User: Which surface of the target does this nanobody cover? The target is an exosome protein from an unclassified Nitrosopumilus, possibly a single domain of it.

Target sequence: MNVVLEIGTKNYLDDLLCIKKHLSHMETLVGCHASYTLSEPSSKFGWTFFKLEFKSNLQISISEKFSDTLLKYQLNDESQTFAKFMGDYFLSRGCNVKINPVN

Starting nanobody: QVQLQESGGGVVGPGGSLRLACAFSGRSASDFSVAWFRQTPGEERDFVAAILGTAGFLSYGDFVEGRFTITRDNAKNTVNLQMNFLKPEDTADYYCAAEDLADDDPDARYWGQGTQVTVSS

Computed backbone of the complex, before any changes:
Amino acid sequence: MNVVLEIGTKNYLDDLLCIKKHLSHMETLVGCHASYTLSEPSSKFGWTFFKLEFKSNLQISISEKFSDTLLKYQLNDESQTFAKFMGDYFLSRGCNVKINPVN
Amino acid sequence: QVQLQESGGGVVGPGGSLRLACAFSGRSASDFSVAWFRQTPGEERDFVAAILGTAGFLSYGDFVEGRFTITRDNAKNTVNLQMNFLKPEDTADYYCAAEDLADDDPDARYWGQGTQVTVSS
Repeated sequence: MNVVLEIGTKNYLDDLLCIKKHLSHMETLVGCHASYTLSEPSSKFGWTFFKLEFKSNLQISISEKFSDTLLKYQLNDESQTFAKFMGDYFLSRGCNVKINPVN
Repeated sequence: QVQLQESGGGVVGPGGSLRLACAFSGRSASDFSVAWFRQTPGEERDFVAAILGTAGFLSYGDFVEGRFTITRDNAKNTVNLQMNFLKPEDTADYYCAAEDLADDDPDARYWGQGTQVTVSS
């Protein structure tokens, strides 16, 4: 089952480019290619939302590479932990977005 | 077709609590991004809180300062606003609003009729 995260932003164009850049970098780091998709955006109450879907190989490879970091988050489940990690990763790279798991 | 009805308003002393509910009929609240606004006479509606997107992102107005919590109750088909540590400044008519997650029309916002919250000493 693929992991799906929903991304919320108030600056869609800039944040989309930031997300794409750093997903490409992450794929290179973990040895994956073309292993995610991004949905069309939708806007509600001044926020823009789109979905980021990870194929299992990418999600597993990221989780293995950063396993020590993921263990430190102490969250309720794996989806919340992965979403928090990806949110912190994007923030550390200058992508100021909100991220929550859909599934 | 969807209709929104607020409830739970009333009169409370400073520091008190109230729980507002926005009841959805016709469609599921989970099909919408939902927000609470408040309004005092002669002023524009102020953003209070929202539960947004499919994943339920939470956003709060700055004046909330951790005192309010928005939640969705799928079993009761409501979106609720728990208000704690109420101040006289929170006195207002409170409205819920909904925008359909599947509809990109920026003018497609539904409103409830409002519920009055009065915080008096």

Expert: It covers a patch of strands and an adjoining loop. The nanobody's CDR1 and CDR3 surround the target's Lys44 and Phe45, while CDR2 lies across Glu6 to Gly8, Trp47, Phe49 and Lys98 to Asn100. Numbering is sequential along each chain, with no antibody scheme. All structures and outcomes here are computed, and none comes from a binding measurement.

Each step makes substitutions in the nanobody and is compared with the reference, the best design up to that point.

User: What does Ser33Asp/Ala55Gly do?

Expert: It is predicted to be very harmful. In the reference, Ser33 rests against the target's Lys44 and Phe45, while Ala55 touches Glu6 and Asn100 and hydrogen-bonds to Glu6 through its backbone. The variant cannot be placed reliably. A charge beside an aromatic ring, or a floppier CDR2, could be responsible.

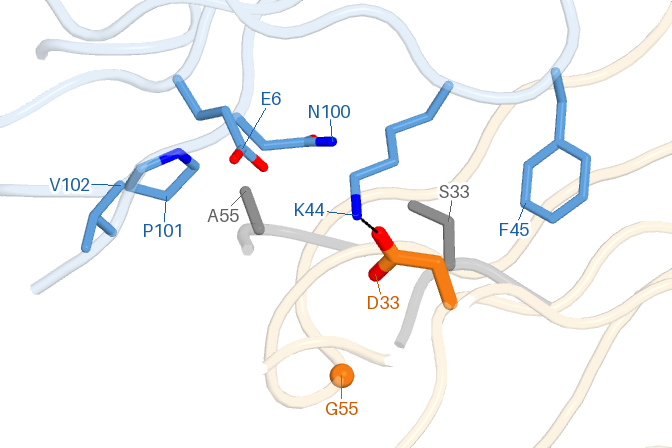
Ser33Asp/Ala55Gly near the target's Glu6, Lys44, Phe45 and Asn100, with old side chains gray, new ones orange and target residues blue. Dashes in these pictures mark polar contacts in a single prediction; the text follows the consensus of the predictions, so the two can differ.

User: And Gly56Gln/Glu99Trp?

Expert: That variant is a poorer predicted binder, with an uncertain position on the target. Gly56 only grazes the target's Glu6, but Glu99 lies along Lys44 and Phe45 and hydrogen-bonds to the Phe45 backbone. Tryptophan may be too bulky there, though the glutamine could also contribute.

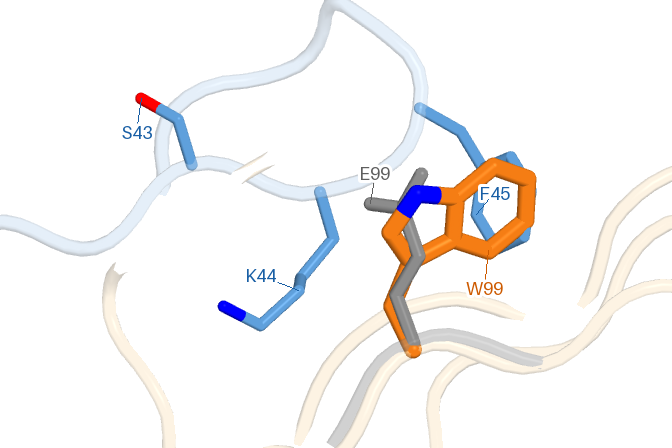
Glu99Trp by the target's Ser43, Lys44 and Phe45, with the variant overlaid on the earlier design's pose.

User: How does Glu99Gln/Arg109Asp fare?

Expert: The pair is predicted to be harmful. Gln99 keeps the glutamate's contacts, hydrogen bond included. Arg109, however, lies against the target's Phe45, and Asp109 makes no lasting contact. That suggests the ring prefers a long, positive neighbour to a short, negative one, although neither substitution is tested alone.

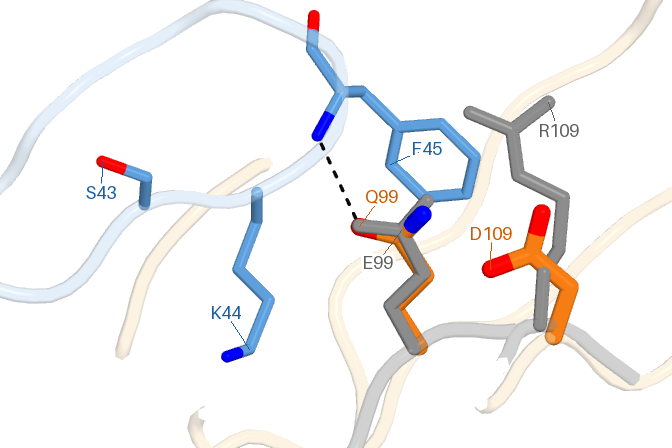
Glu99Gln/Arg109Asp beside the target's Ser43, Lys44 and Phe45.

User: What about Ala35Trp/Asp100Tyr?

Expert: This is a much poorer predicted binder, and no dependable binding arrangement emerges. Ala35 sits against the target's Phe45, and the backbone of Asp100 hydrogen-bonds to Lys44. Tryptophan plausibly fills the space that Phe45 needs, while tyrosine removes a negative charge near the lysine.

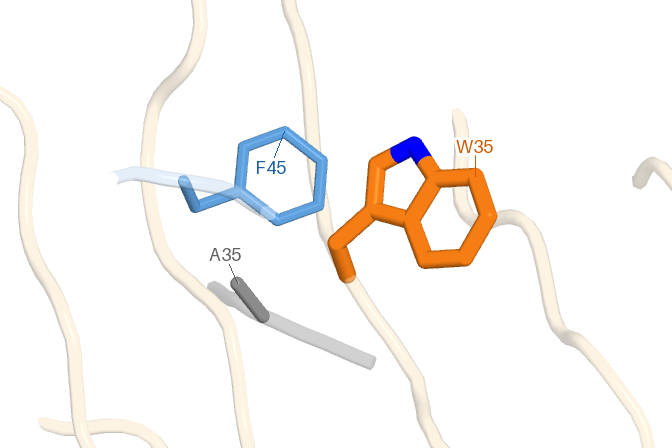
Ala35Trp next to the target's Phe45.

User: What happens with Leu52Phe/Ala98Ile?

Expert: The predicted effect is very harmful. Leu52 nestles among the target's Phe45, Trp47 and Phe49, and Ala98 just brushes Phe45. Both replacements are larger and may crowd this aromatic cluster, but the variant's placement is too uncertain to show it.

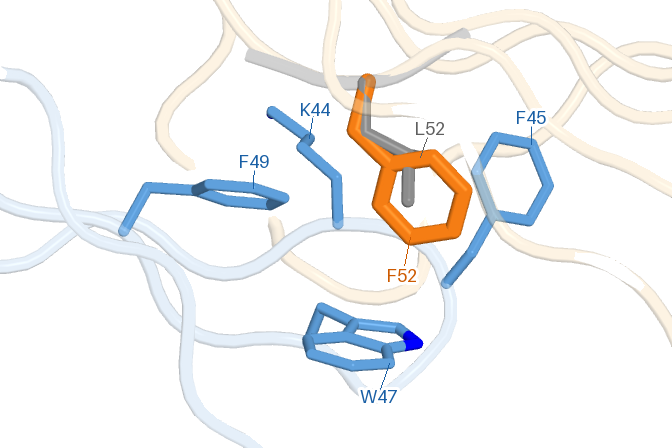
Leu52Phe among the target's Lys44, Phe45, Trp47 and Phe49.

User: And Ser59Phe?

Expert: It gives a better predicted binder. Ser59 hardly reaches the target's Trp47, whereas Phe59 lies against Trp47, Phe49 and Lys98. A ring can cover both aromatic side chains and the lysine's hydrocarbon stem, which probably explains the gain. This variant becomes the reference.

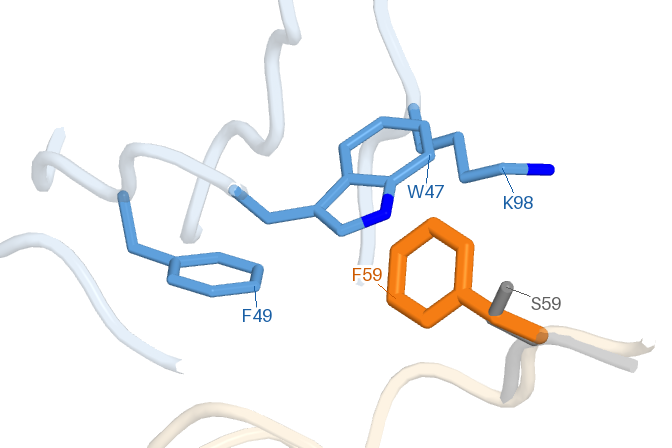
Ser59Phe with the target's Trp47, Phe49 and Lys98.

User: What does Ser33Thr/Phe59Gly do?

Expert: It is predicted to be very harmful. Thr33 touches the target's Lys44 and Phe45 as serine does, but Gly59 gives up the contacts with Trp47, Phe49 and Lys98. The nanobody's Glu99 also loses its hydrogen bond to Phe45. The missing ring is the likely main cost, given the previous step, though threonine may add to it.

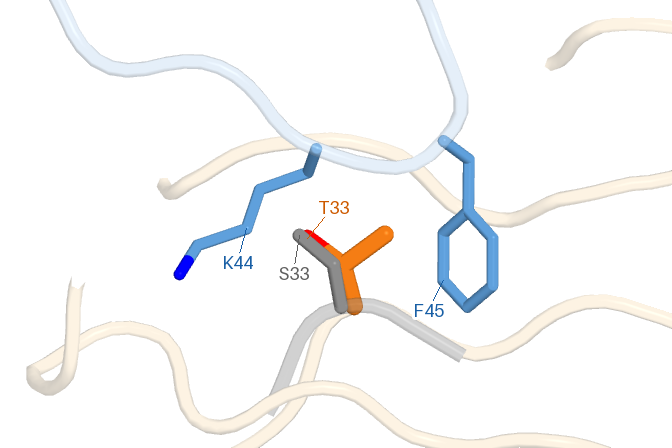
Ser33Thr beside the target's Lys44 and Phe45.

User: How about Phe57Leu?

Expert: That is predicted to be harmless, with no clear gain. Leucine retains contact with the target's Glu6, Lys98, Ile99 and Asn100, but loses Ile7 and Phe49. Meanwhile the nanobody's Phe47 meets the target's Trp47, and its Leu58 backbone hydrogen-bonds to Lys98, perhaps compensating. The reference keeps Phe57.

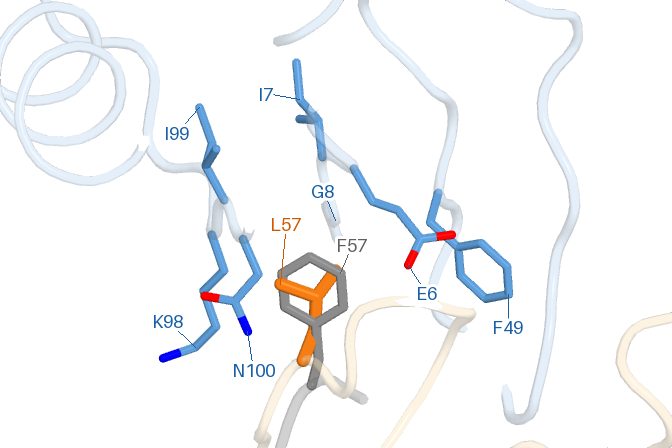
Phe57Leu amid the target's Glu6 to Gly8, Phe49 and Lys98 to Asn100.

User: And Gly53Glu?

Expert: The result is a poorer predicted binder. Gly53 lightly touches the target's Glu6 and Phe49; glutamate only skims Lys51. The backbone hydrogen bonds from Thr54 and Ala55 to Glu6 disappear, as does Leu52's contact with Trp47. New contacts, including a salt bridge from the nanobody's Asp62 to the target's Lys98, do not make up for this. Added bulk and a like charge near Glu6 may displace CDR2.

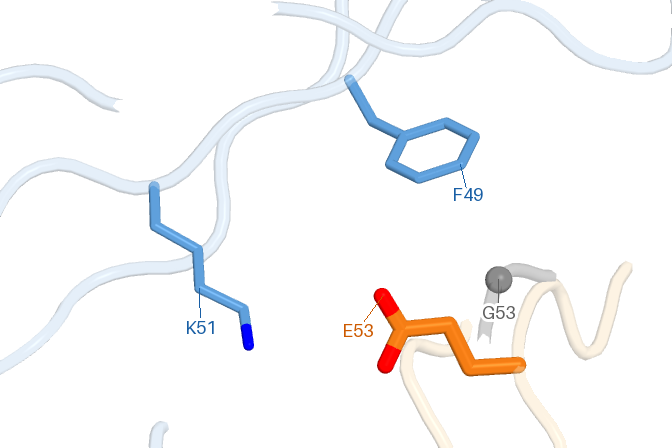
Gly53Glu near the target's Phe49 and Lys51, with the old binder overlaid on the new pose.

User: What comes of Leu52Met/Ala55Glu?

Expert: Together they are predicted to be very harmful, leaving the nanobody without a well-defined position. Methionine replaces the branched leucine at the target's aromatic cluster, and glutamate brings a negative charge to a position that touches the target's Glu6. Either poorer fit or repulsion could account for it.

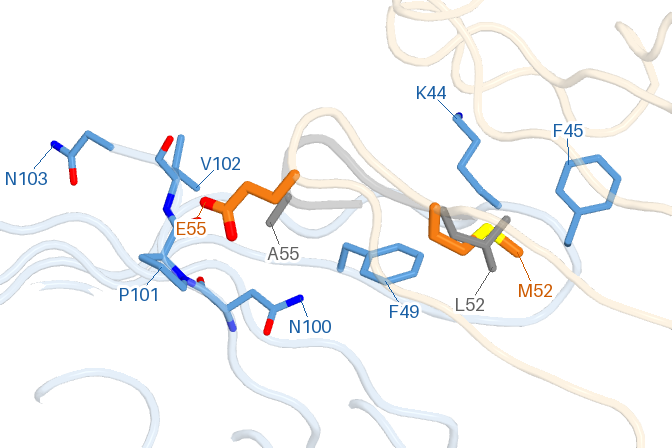
Leu52Met/Ala55Glu near the target's Phe45, Phe49 and Asn100, with the variant superimposed on the earlier design's pose.

User: And Ser33Gly/Gly53Pro?

Expert: This variant is a poorer predicted binder. Gly33 loses serine's contact with the target's Lys44 and only grazes Phe45, while Pro53 loses glycine's light touch on Glu6 and Phe49. The nanobody's Leu52 and Leu101 now reach Lys44, and its Phe47 reaches Trp47, without rescuing the design. Proline may constrain the CDR2 backbone unfavorably.

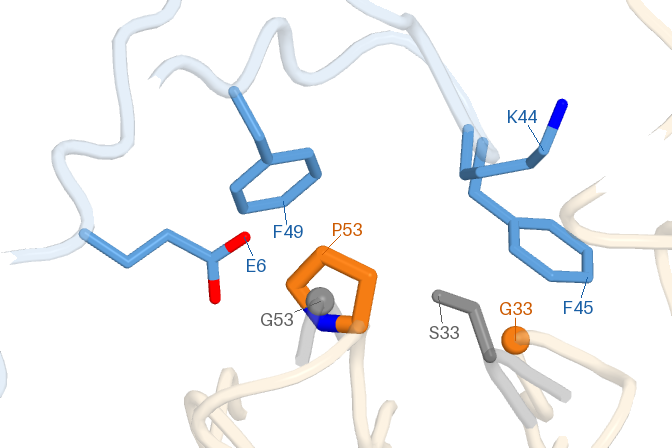
Ser33Gly/Gly53Pro with the target's Glu6, Lys44, Phe45 and Phe49.

User: What about Leu52Glu/Gly56Thr?

Expert: A much poorer predicted binder results, with no trustworthy placement. Gly56 has only a glancing contact with the target's Asn100, but Leu52 sits among Phe45, Trp47 and Phe49. Burying a charge there is probably costly, though threonine could also strain the loop.

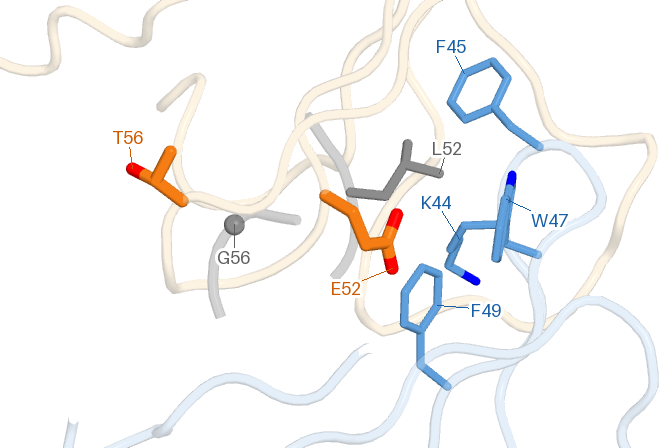
Leu52Glu/Gly56Thr near the target's Phe45, Trp47 and Phe49, with the variant overlaid on the earlier design's pose.

User: How does Thr54His/Glu99Met do?

Expert: It is predicted to be helpful. His54 keeps threonine's backbone hydrogen bond to the target's Glu6, adds a side-chain one, and leans on Lys51. Met99 gives up the hydrogen bond to Phe45 but still lies along Lys44 and Phe45, where a flexible, nonpolar chain may fit well. Their shares cannot be separated, and both enter the reference.

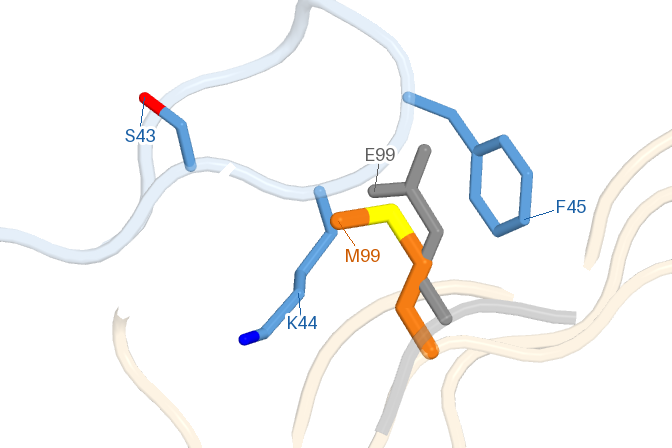
Glu99Met alongside the target's Ser43, Lys44 and Phe45.

User: And Gly56Asn/Ala98Ser?

Expert: That makes a better predicted binder, and both substitutions are carried forward. The contacts do not explain why: position 56 still only brushes the target's Asn100, and position 98 its Phe45.

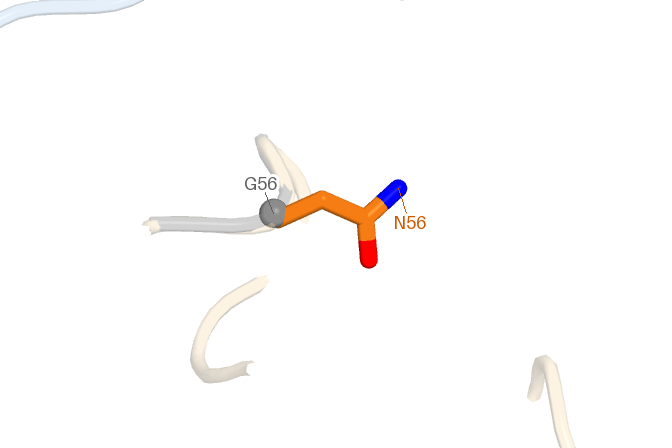
Gly56Asn, with no target residue near enough to be drawn.

User: What does Val34Ala/Leu52Pro do?

Expert: It is predicted to be very harmful, and the modelled arrangement becomes unreliable. Val34 scarcely touches the target's Phe45, so shrinking it may matter more for the nanobody's own core. Proline lacks leucine's reach toward Phe45, Trp47 and Phe49, and may distort the backbone.

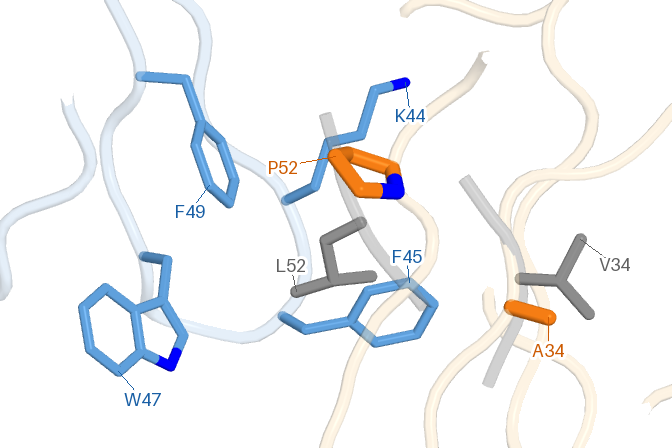
Val34Ala/Leu52Pro by the target's Lys44, Phe45, Trp47 and Phe49.

User: And His54Leu/Phe57Gln?

Expert: The variant is a much poorer predicted binder. Leu54 keeps the backbone bond to the target's Glu6 and the Lys51 contact, and reaches Val102, but loses histidine's side-chain bond. Gln57 hydrogen-bonds to Glu6 and still touches Phe49 and Asn100, yet lets go of Ile7, Lys98 and Ile99. Elsewhere, the Leu58 backbone gains a bond to Lys98, while Ser33 leaves Phe45 and Ala55 loses a backbone bond to Asn100. New polar contacts seem a poor trade for nonpolar coverage, though both substitutions may contribute.

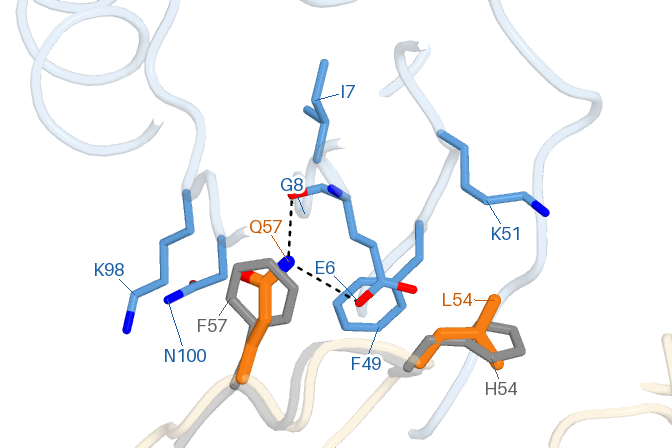
His54Leu/Phe57Gln among the target's Glu6, Phe49, Lys51, Lys98 and Asn100.

User: Which design is best overall?

Expert: The one carrying Thr54His/Gly56Asn/Ser59Phe/Ala98Ser/Glu99Met. It is a far better predicted binder than the start, and its interface is modelled with confidence.

Final nanobody: QVQLQESGGGVVGPGGSLRLACAFSGRSASDFSVAWFRQTPGEERDFVAAILGHANFLFYGDFVEGRFTITRDNAKNTVNLQMNFLKPEDTADYYCASMDLADDDPDARYWGQGTQVTVSS

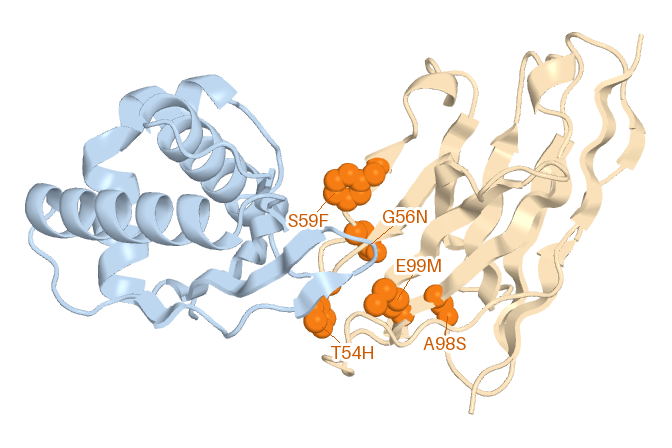
The whole final complex, with the target pale blue, the binder pale orange and side chains that differ from the start as orange spheres.

User: So what does this target want from a binder?

Expert: The predictions favor a close-fitting pocket for the target's Phe45, lined by the nanobody's small Ser33, Ala35 and Ala97, together with Phe37, Leu52, Met99 and Arg109. The backbones of Asp100 and Asp103 hold the neighbouring Lys44.

Across the strands, they favor nonpolar coverage: leucine at 52 and an aromatic ring at 59 over the target's Trp47 and Phe49, with phenylalanine or leucine at 57. The target's Glu6 is served by backbone hydrogen bonds from positions 54 and 55 and by histidine at 54, with glycine kept at 53.

They disfavor glutamate at 53 and, on evidence from paired substitutions only, replacing Leu52, stripping the ring from 59, making 57 polar, placing tryptophan at 35 or 99, and adding acidic side chains at 33, 55 or 109.